Interviewer: The target is an HPr-rel-A system PqqD family protein from Sphingobium: MERDAIAACALDGMTLLYHRASGQTHMVISPVPEILDALDETRPASPADIHRHMSQRYELGDAAEAVALIGAHLAELAGLGLVRGL

The starting nanobody, numbered sequentially, is: QVQLQESGGGLVQAGGSLRLSCAASGTISRLNVVGWYRQAPGKEREFVATIASLSLRKYADSVKGRFTISRDNAKNTVYLQMNSLKPEDTAVYYCAVVEQPSISSSEVTEYWGQGTQVTVSS

Co-folded model of the target and the binder:
Amino acid sequence: MERDAIAACALDGMTLLYHRASGQTHMVISPVPEILDALDETRPASPADIHRHMSQRYELGDAAEAVALIGAHLAELAGLGLVRGL
Amino acid sequence: QVQLQESGGGLVQAGGSLRLSCAASGTISRLNVVGWYRQAPGKEREFVATIASLSLRKYADSVKGRFTISRDNAKNTVYLQMNSLKPEDTAVYYCAVVEQPSISSSEVTEYWGQGTQVTVSS
Repeated sequence: MERDAIAACALDGMTLLYHRASGQTHMVISPVPEILDALDETRPASPADIHRHMSQRYELGDAAEAVALIGAHLAELAGLGLVRGL
Repeated sequence: QVQLQESGGGLVQAGGSLRLSCAASGTISRLNVVGWYRQAPGKEREFVATIASLSLRKYADSVKGRFTISRDNAKNTVYLQMNSLKPEDTAVYYCAVVEQPSISSSEVTEYWGQGTQVTVSS
């Protein structure tokens, strides 16, 4: 998975994602911004790679559940054109 | 539709401990963040700690190492364990929930509790 060109802006505990190619703005909450940051830092990355990276910075719950949720969030982001598979 | 009730506040000596609880009634979306914020008299409300849907936890620098946020999903309750309390921790502590049904939804809903007083005497 690889992040598409996005401008991010934190506002009152929320993150606005401006997708440069489409001109669309999306409002997202944790853990989506942290997943995107980890994706930028590990590119290209699988959900397992992202989980491993995030586990070094954050305390996360059950590993299998967390990897599945990261995968689900990445799939939704891909449907919006914000990330793409490699 | 979500109501939040904080409990566990009170008066405690410096160096002591308290455990705050935030019980939620109603249904919360799977994508959510629960947090504790505090406001001392004459000051702006400030971030204390959050826990997100992956149990991803974040803390303000001023409380890191002393406070621990945790969640019991079966009880729909979030806890803030506060250890090594200082007079500077004296404030009204608020629980807040932010939820979003899906990433594609532009709807982000915020709920706040009424607050619980924490007083730390020297």

Designer: All structures and binding changes here are computed predictions, unconfirmed by measurement.

Interviewer: The first trial makes the binder mutations N32I/L56S/I103G. What happens?

Designer: The modelled interaction gets weaker. CDR1 position 32 becomes hydrophobic, while CDR2 position 56 and CDR3 position 103 lose hydrophobic side chains. Neither version docks convincingly, so contacts cannot explain the drop. The starting design remains the parent sequence, the best so far.

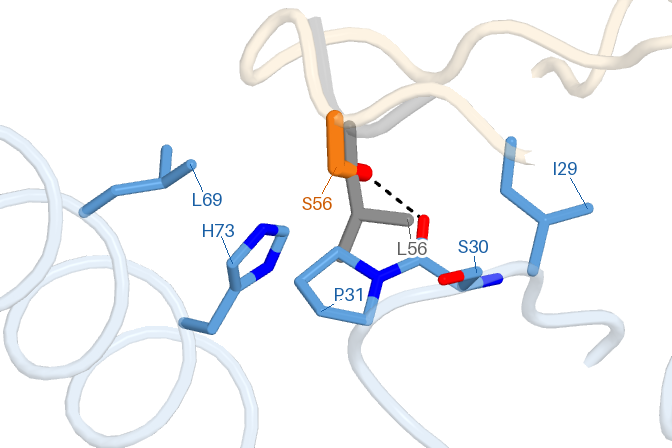
L56S near target P31 and L69, with the old binder laid onto the new pose (old side chain gray, new orange, target blue). Throughout, dashed lines are the polar contacts of just the one model drawn; the description keeps to bonds found in a majority of the models.

Interviewer: What about N32I/L56M?

Designer: The modelled interaction stays about the same. Methionine keeps position 56 hydrophobic, but there is still no reliable binding mode, and the parent sequence stands.

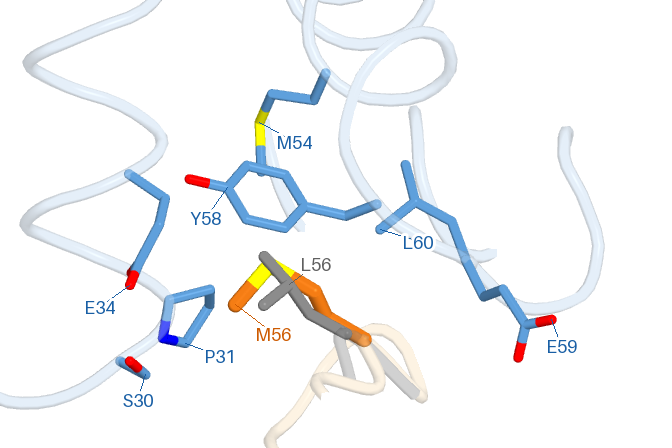
L56M beside target E34, Y58 and L60.

Interviewer: And R57F/S105A?

Designer: Predicted binding hardly moves. Trading a CDR2 charge for an aromatic ring and removing a CDR3 hydroxyl leaves the placement uncertain, so neither mutation stays.

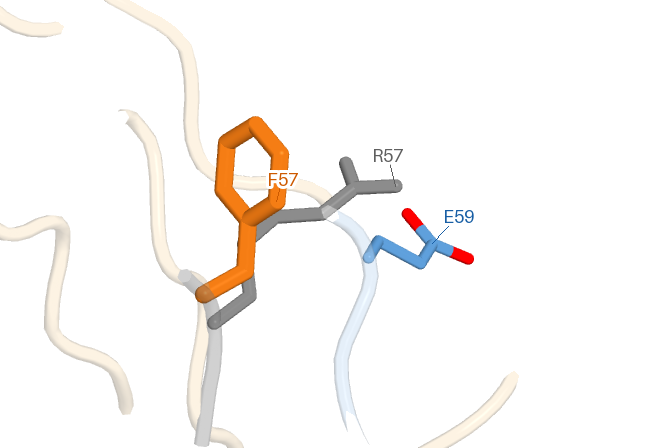
R57F beside target E59.

Interviewer: Next is S55Q/K58L/S104K.

Designer: The modelled interaction holds level. CDR2 loses a positive charge and CDR3 gains one, without a dependable pose emerging. The parent sequence is unchanged.

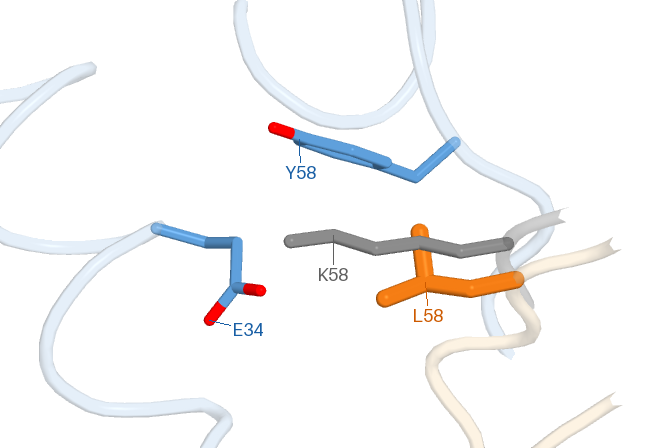
K58L near target E34 and Y58.

Interviewer: How does V33T/S55H fare?

Designer: There is no real change in predicted strength. Threonine adds polarity to CDR1 and histidine adds a ring to CDR2, but the docking remains unresolved and both are set aside.

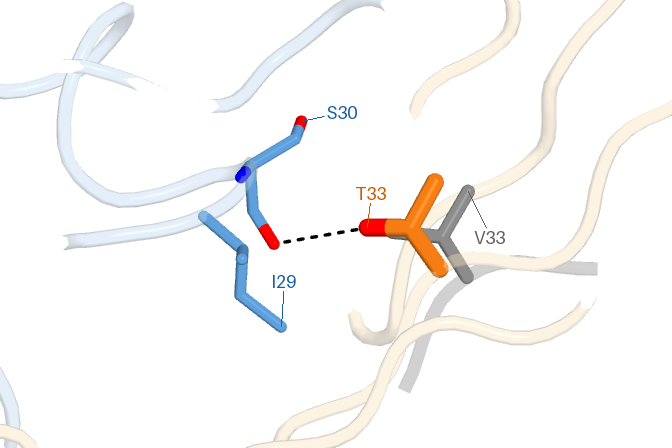
V33T near target I29 and S30.

Interviewer: What does L56K/S104W do?

Designer: It makes the modelled interaction weaker and is discarded. Replacing binder L56 with a polar residue again accompanies a loss, though the bulky tryptophan could also be responsible. There are no trustworthy contacts to consult.

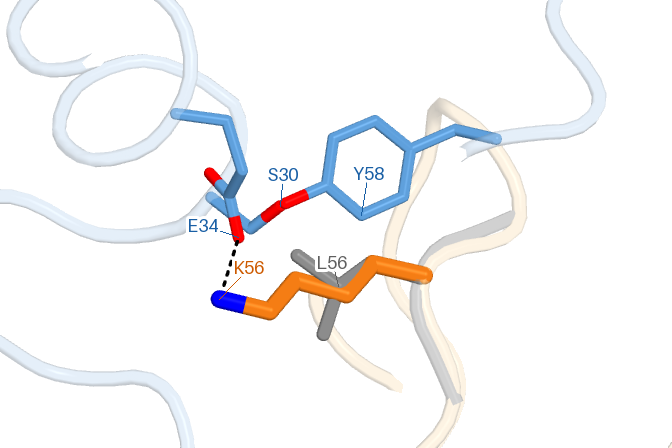
L56K near target E34 and Y58, with the old binder laid onto the new pose.

Interviewer: And V34M/S55G?

Designer: The modelled interaction gets stronger, and a credible pose appears. Binder M34, in CDR1, makes no consistent target contact, while G55 only grazes the target's E59–G61 loop. The benefit may be indirect, with methionine supporting the loops or glycine easing a turn, but I cannot separate the two. This becomes the parent sequence.

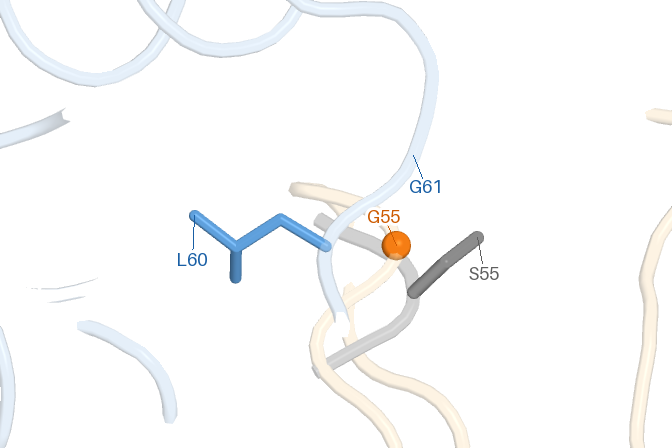
S55G beside target L60 and G61.

Interviewer: From there, what about L56G/S104K?

Designer: The modelled interaction weakens, and the pose becomes unreliable. In the parent sequence, binder L56 rests against target E34, Y58 and L60, and binder S104 against target L80. Glycine has no side chain to fill leucine's place, a plausible cause, although the lysine may contribute. Both are dropped.

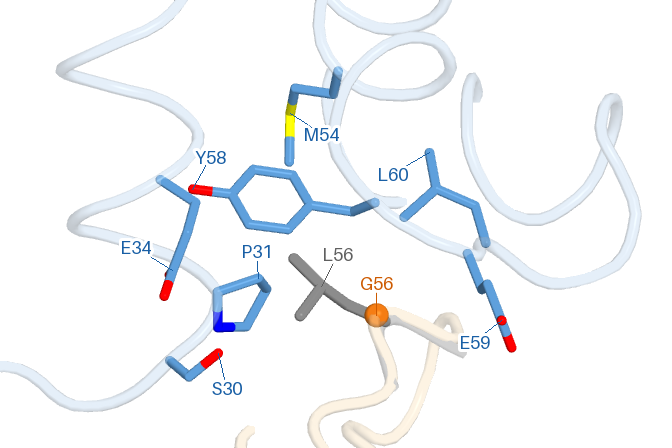
L56G near target E34, Y58 and L60, with the variant laid onto the earlier design's pose.

Interviewer: What comes of V33Y/R57K/S104V?

Designer: Predicted binding is essentially unchanged. Binder Y33 keeps valine's contact with target S30, adds I29 and hydrogen-bonds to the D12 backbone. Binder K57 retains the backbone pairing with target E59 and adds a salt bridge to it, while V104 still touches target L80. The extra contacts bring no net benefit, so the parent sequence stays.

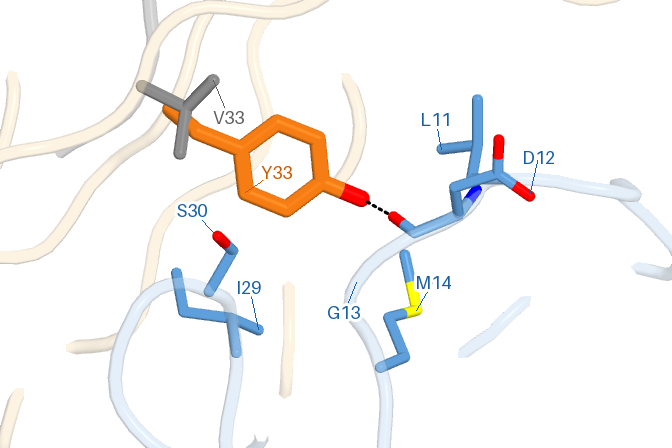
V33Y near target D12, I29 and S30.

Interviewer: And A52M/L56V/I103K?

Designer: The modelled interaction gets much weaker, with no convincing pose left, so none is kept. Binder I103 normally nestles among target V32, E76, L77 and L80, with a backbone hydrogen bond to E76. Burying lysine in that largely hydrophobic patch could be costly. But methionine may also crowd target S30, where binder A52 sits, and valine shortens the reach of position 56.

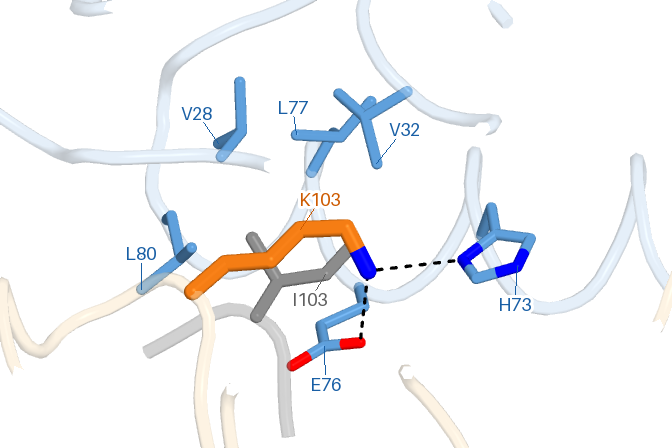
I103K among target V32, E76, L77 and L80.

Interviewer: How about L56I/S104R/S105L?

Designer: The modelled interaction is about as strong as before. Binder I56 keeps target E34 and Y58 and exchanges L60 for P31, suggesting that a hydrophobe of leucine's size is tolerated. Binder R104 still meets target L80, and position 105 stays out of steady contact. Other contacts come and go, and the parent sequence remains.

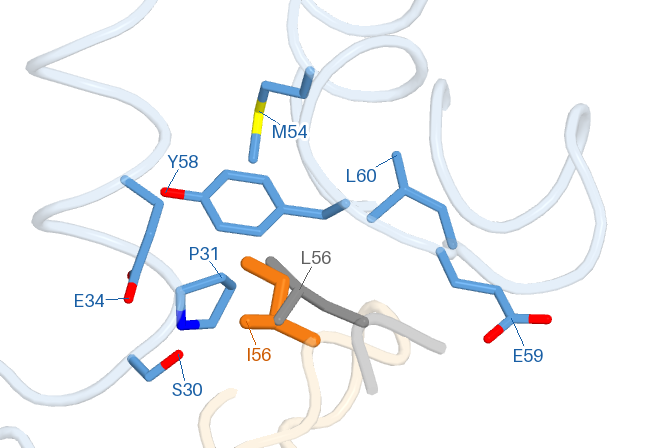
L56I near target P31, E34 and Y58.

Interviewer: Next comes L31I/R57H.

Designer: Here the modelled interaction is weaker and the docking turns uncertain. Binder L31 had fitted against target I29, V32 and H73, and binder R57 had lain along target E59, paired backbone to backbone. Isoleucine's earlier branching may fit poorly, or histidine may suit the glutamate less than a long, positive side chain. Neither goes forward.

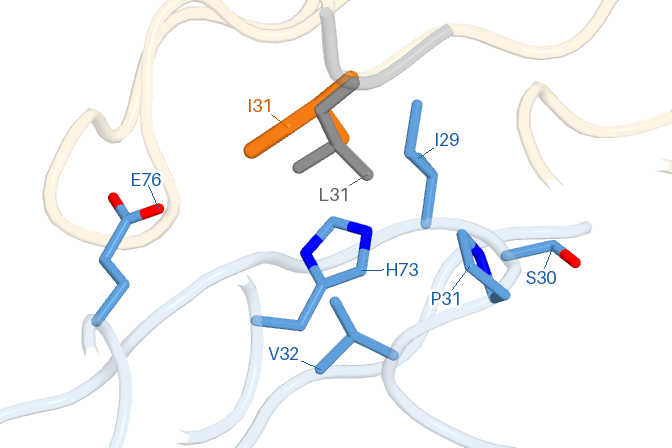
L31I near target I29, V32 and H73.

Interviewer: What happens with S53N/L54I/S106N?

Designer: The modelled interaction strengthens. Binder S53 only brushed target P31, L69 and H73, whereas the longer asparagine settles against P31 and L69 and hydrogen-bonds to H73. Binder I54 keeps leucine's backbone bond to target G61 and its contacts with P31, A66 and L69, trading I70 for M54 and L60. Binder N106 just grazes target T25, and framework N73 gains a hydrogen bond to target E65. A closer CDR2 fit seems the likeliest explanation, and all three mutations enter the parent sequence.

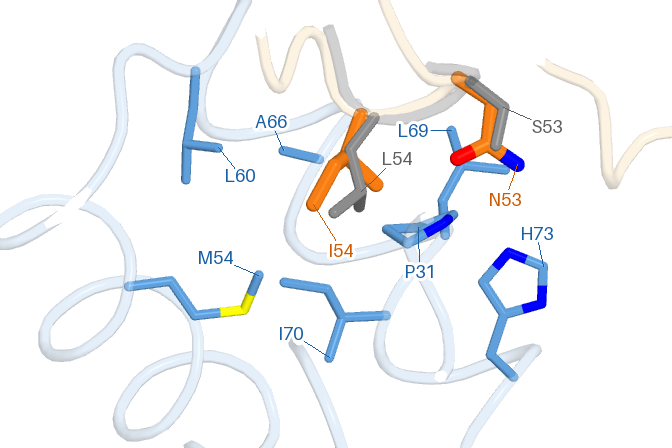
L54I and S53N near target P31, L60, L69 and H73.

Interviewer: Then I54A/E99F?

Designer: That gives a weaker modelled interaction and is not kept. Binder A54 retains the bond to target G61 and touches A66 and L69, but no longer reaches P31, M54 or L60. Binder R30 and L31 lose packing too. Position 99 merely skims target I29 either way, so I suspect the underfilled hydrophobic pocket.

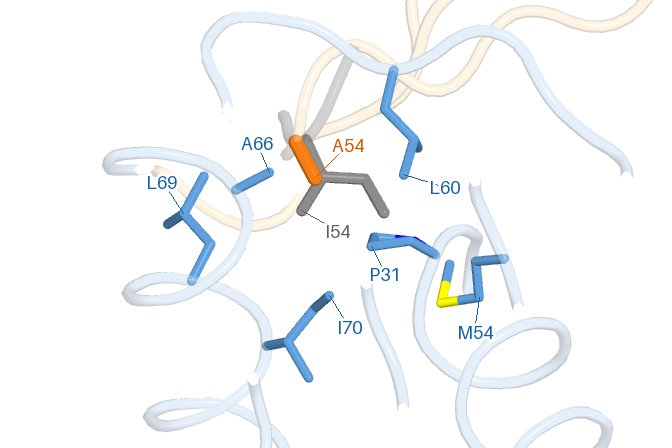
I54A among target P31, M54, L60, A66 and L69.

Interviewer: And R57K/K58T?

Designer: Predicted strength stays level. Binder K57 again adds a salt bridge to target E59, while threonine gives up the one between binder K58 and target E34. The two may cancel, or neither may matter much. The parent sequence stands.

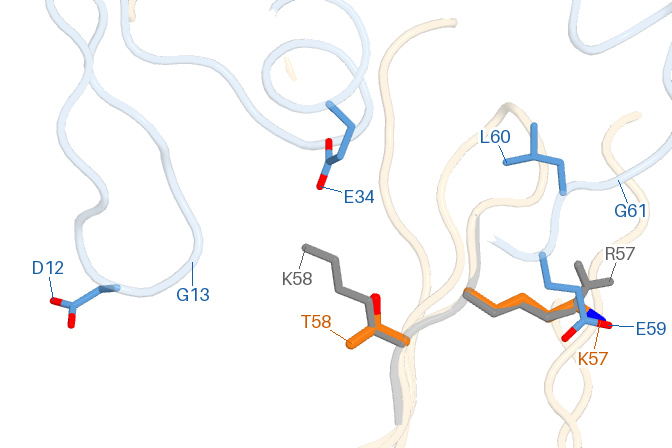
R57K and K58T near target E59 and E34.

Interviewer: What about G55H/V98R/V108I?

Designer: The modelled interaction gets much stronger. Binder H55 lies against target L60 and G61, which glycine hardly touched. In CDR3, R98 gives up valine's contacts with target L11 and I29, but reaches M14 and hydrogen-bonds to the D12 backbone. Binder I108 adds target M14 to its contacts with M27 and I29, and binder I103 gains target H73. Larger side chains seem to fill out both ends of the interface, though none can be credited alone. This is the new parent sequence.

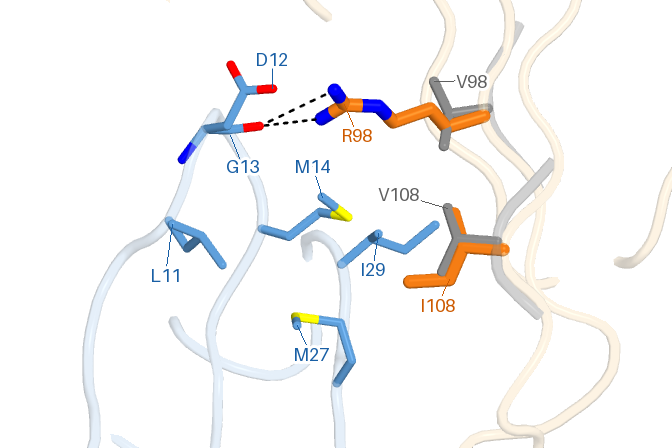
V108I and V98R near target D12, M14, M27 and I29.

Interviewer: How does R30H/H55F/S102R turn out?

Designer: Much weaker in the modelled interaction, so it is discarded. Binder H30 loses arginine's contact with target L69. Binder F55 still covers target L60 and G61, but neighbouring I54 loses its backbone bond to G61. Position 102 only brushes target E76, before and after. Either loss could matter, though they seem modest for so large a drop.

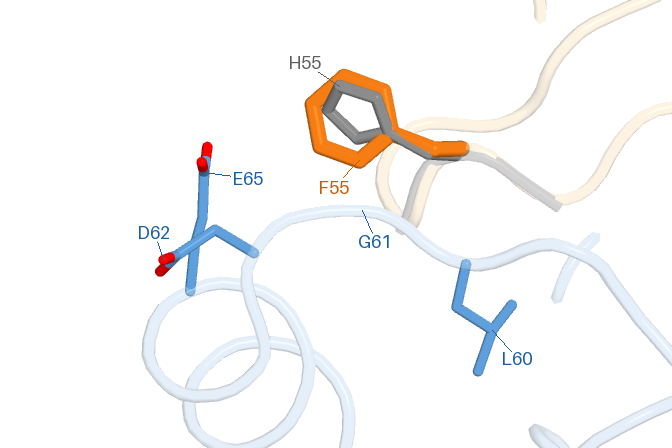
H55F beside target L60 and G61.

Interviewer: And R30I/L56F/R98P?

Designer: The modelled interaction weakens sharply, and the pose is no longer dependable. Isoleucine may not reach target L69 as binder R30 did, and phenylalanine may crowd target E34, Y58 and L60. Proline cannot donate arginine's hydrogen bond to target D12 and could distort CDR3. The parent sequence is retained.

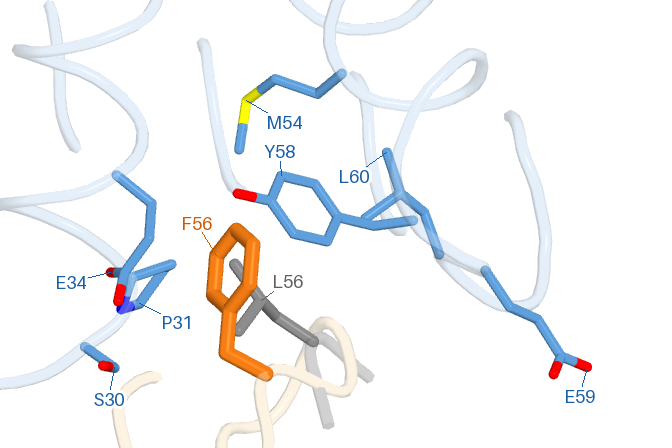
L56F near target E34, Y58 and L60.

Interviewer: Which design is best overall?

Designer: The one carrying V34M/S53N/L54I/G55H/V98R/S106N/V108I, where position 55 began as serine. Its predicted binding is far stronger than the start's, although the interface is only moderately certain. Its sequence is: QVQLQESGGGLVQAGGSLRLSCAASGTISRLNVMGWYRQAPGKEREFVATIANIHLRKYADSVKGRFTISRDNAKNTVYLQMNSLKPEDTAVYYCAVREQPSISSNEITEYWGQGTQVTVSS

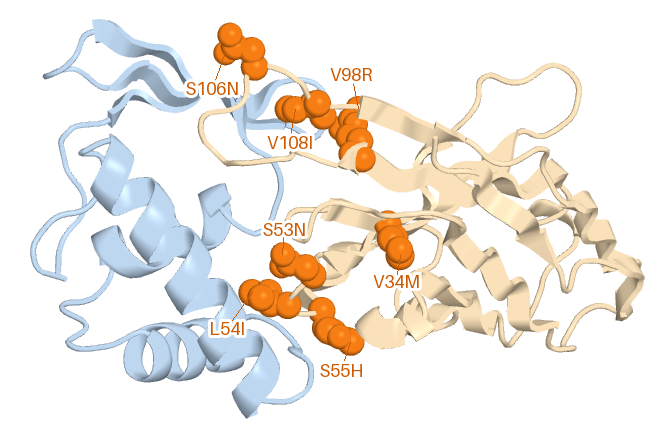
The final complex, with the target pale blue, the binder pale orange and side chains that differ from the start as orange spheres.

Interviewer: What does this target want from a binder?

Designer: The predictions favor well-fitted hydrophobic side chains. Binder I54 fills the pocket around target P31, L60, A66 and L69, and binder L56 lies against target E34, Y58 and L60. Binder L31 and I103 share target V32 and H73, with I103 extending to L77 and L80, while binder I108 covers target M14, M27 and I29.

Hydrogen bonds appear to position this packing: binder N53 to target H73, and binder I54, R57, R98 and Q100 to the target backbone at G61, E59, D12 and M27/I29, respectively. The favored design also has histidine at binder 55 and a long arginine at 30.

Avoid alanine at binder 54, tiny, polar or aromatic residues at 56, glycine or lysine at 103, and proline at 98. Each accompanies weaker predicted binding, though always alongside other mutations. Variants adding a salt bridge to target E59 show no net predicted gain.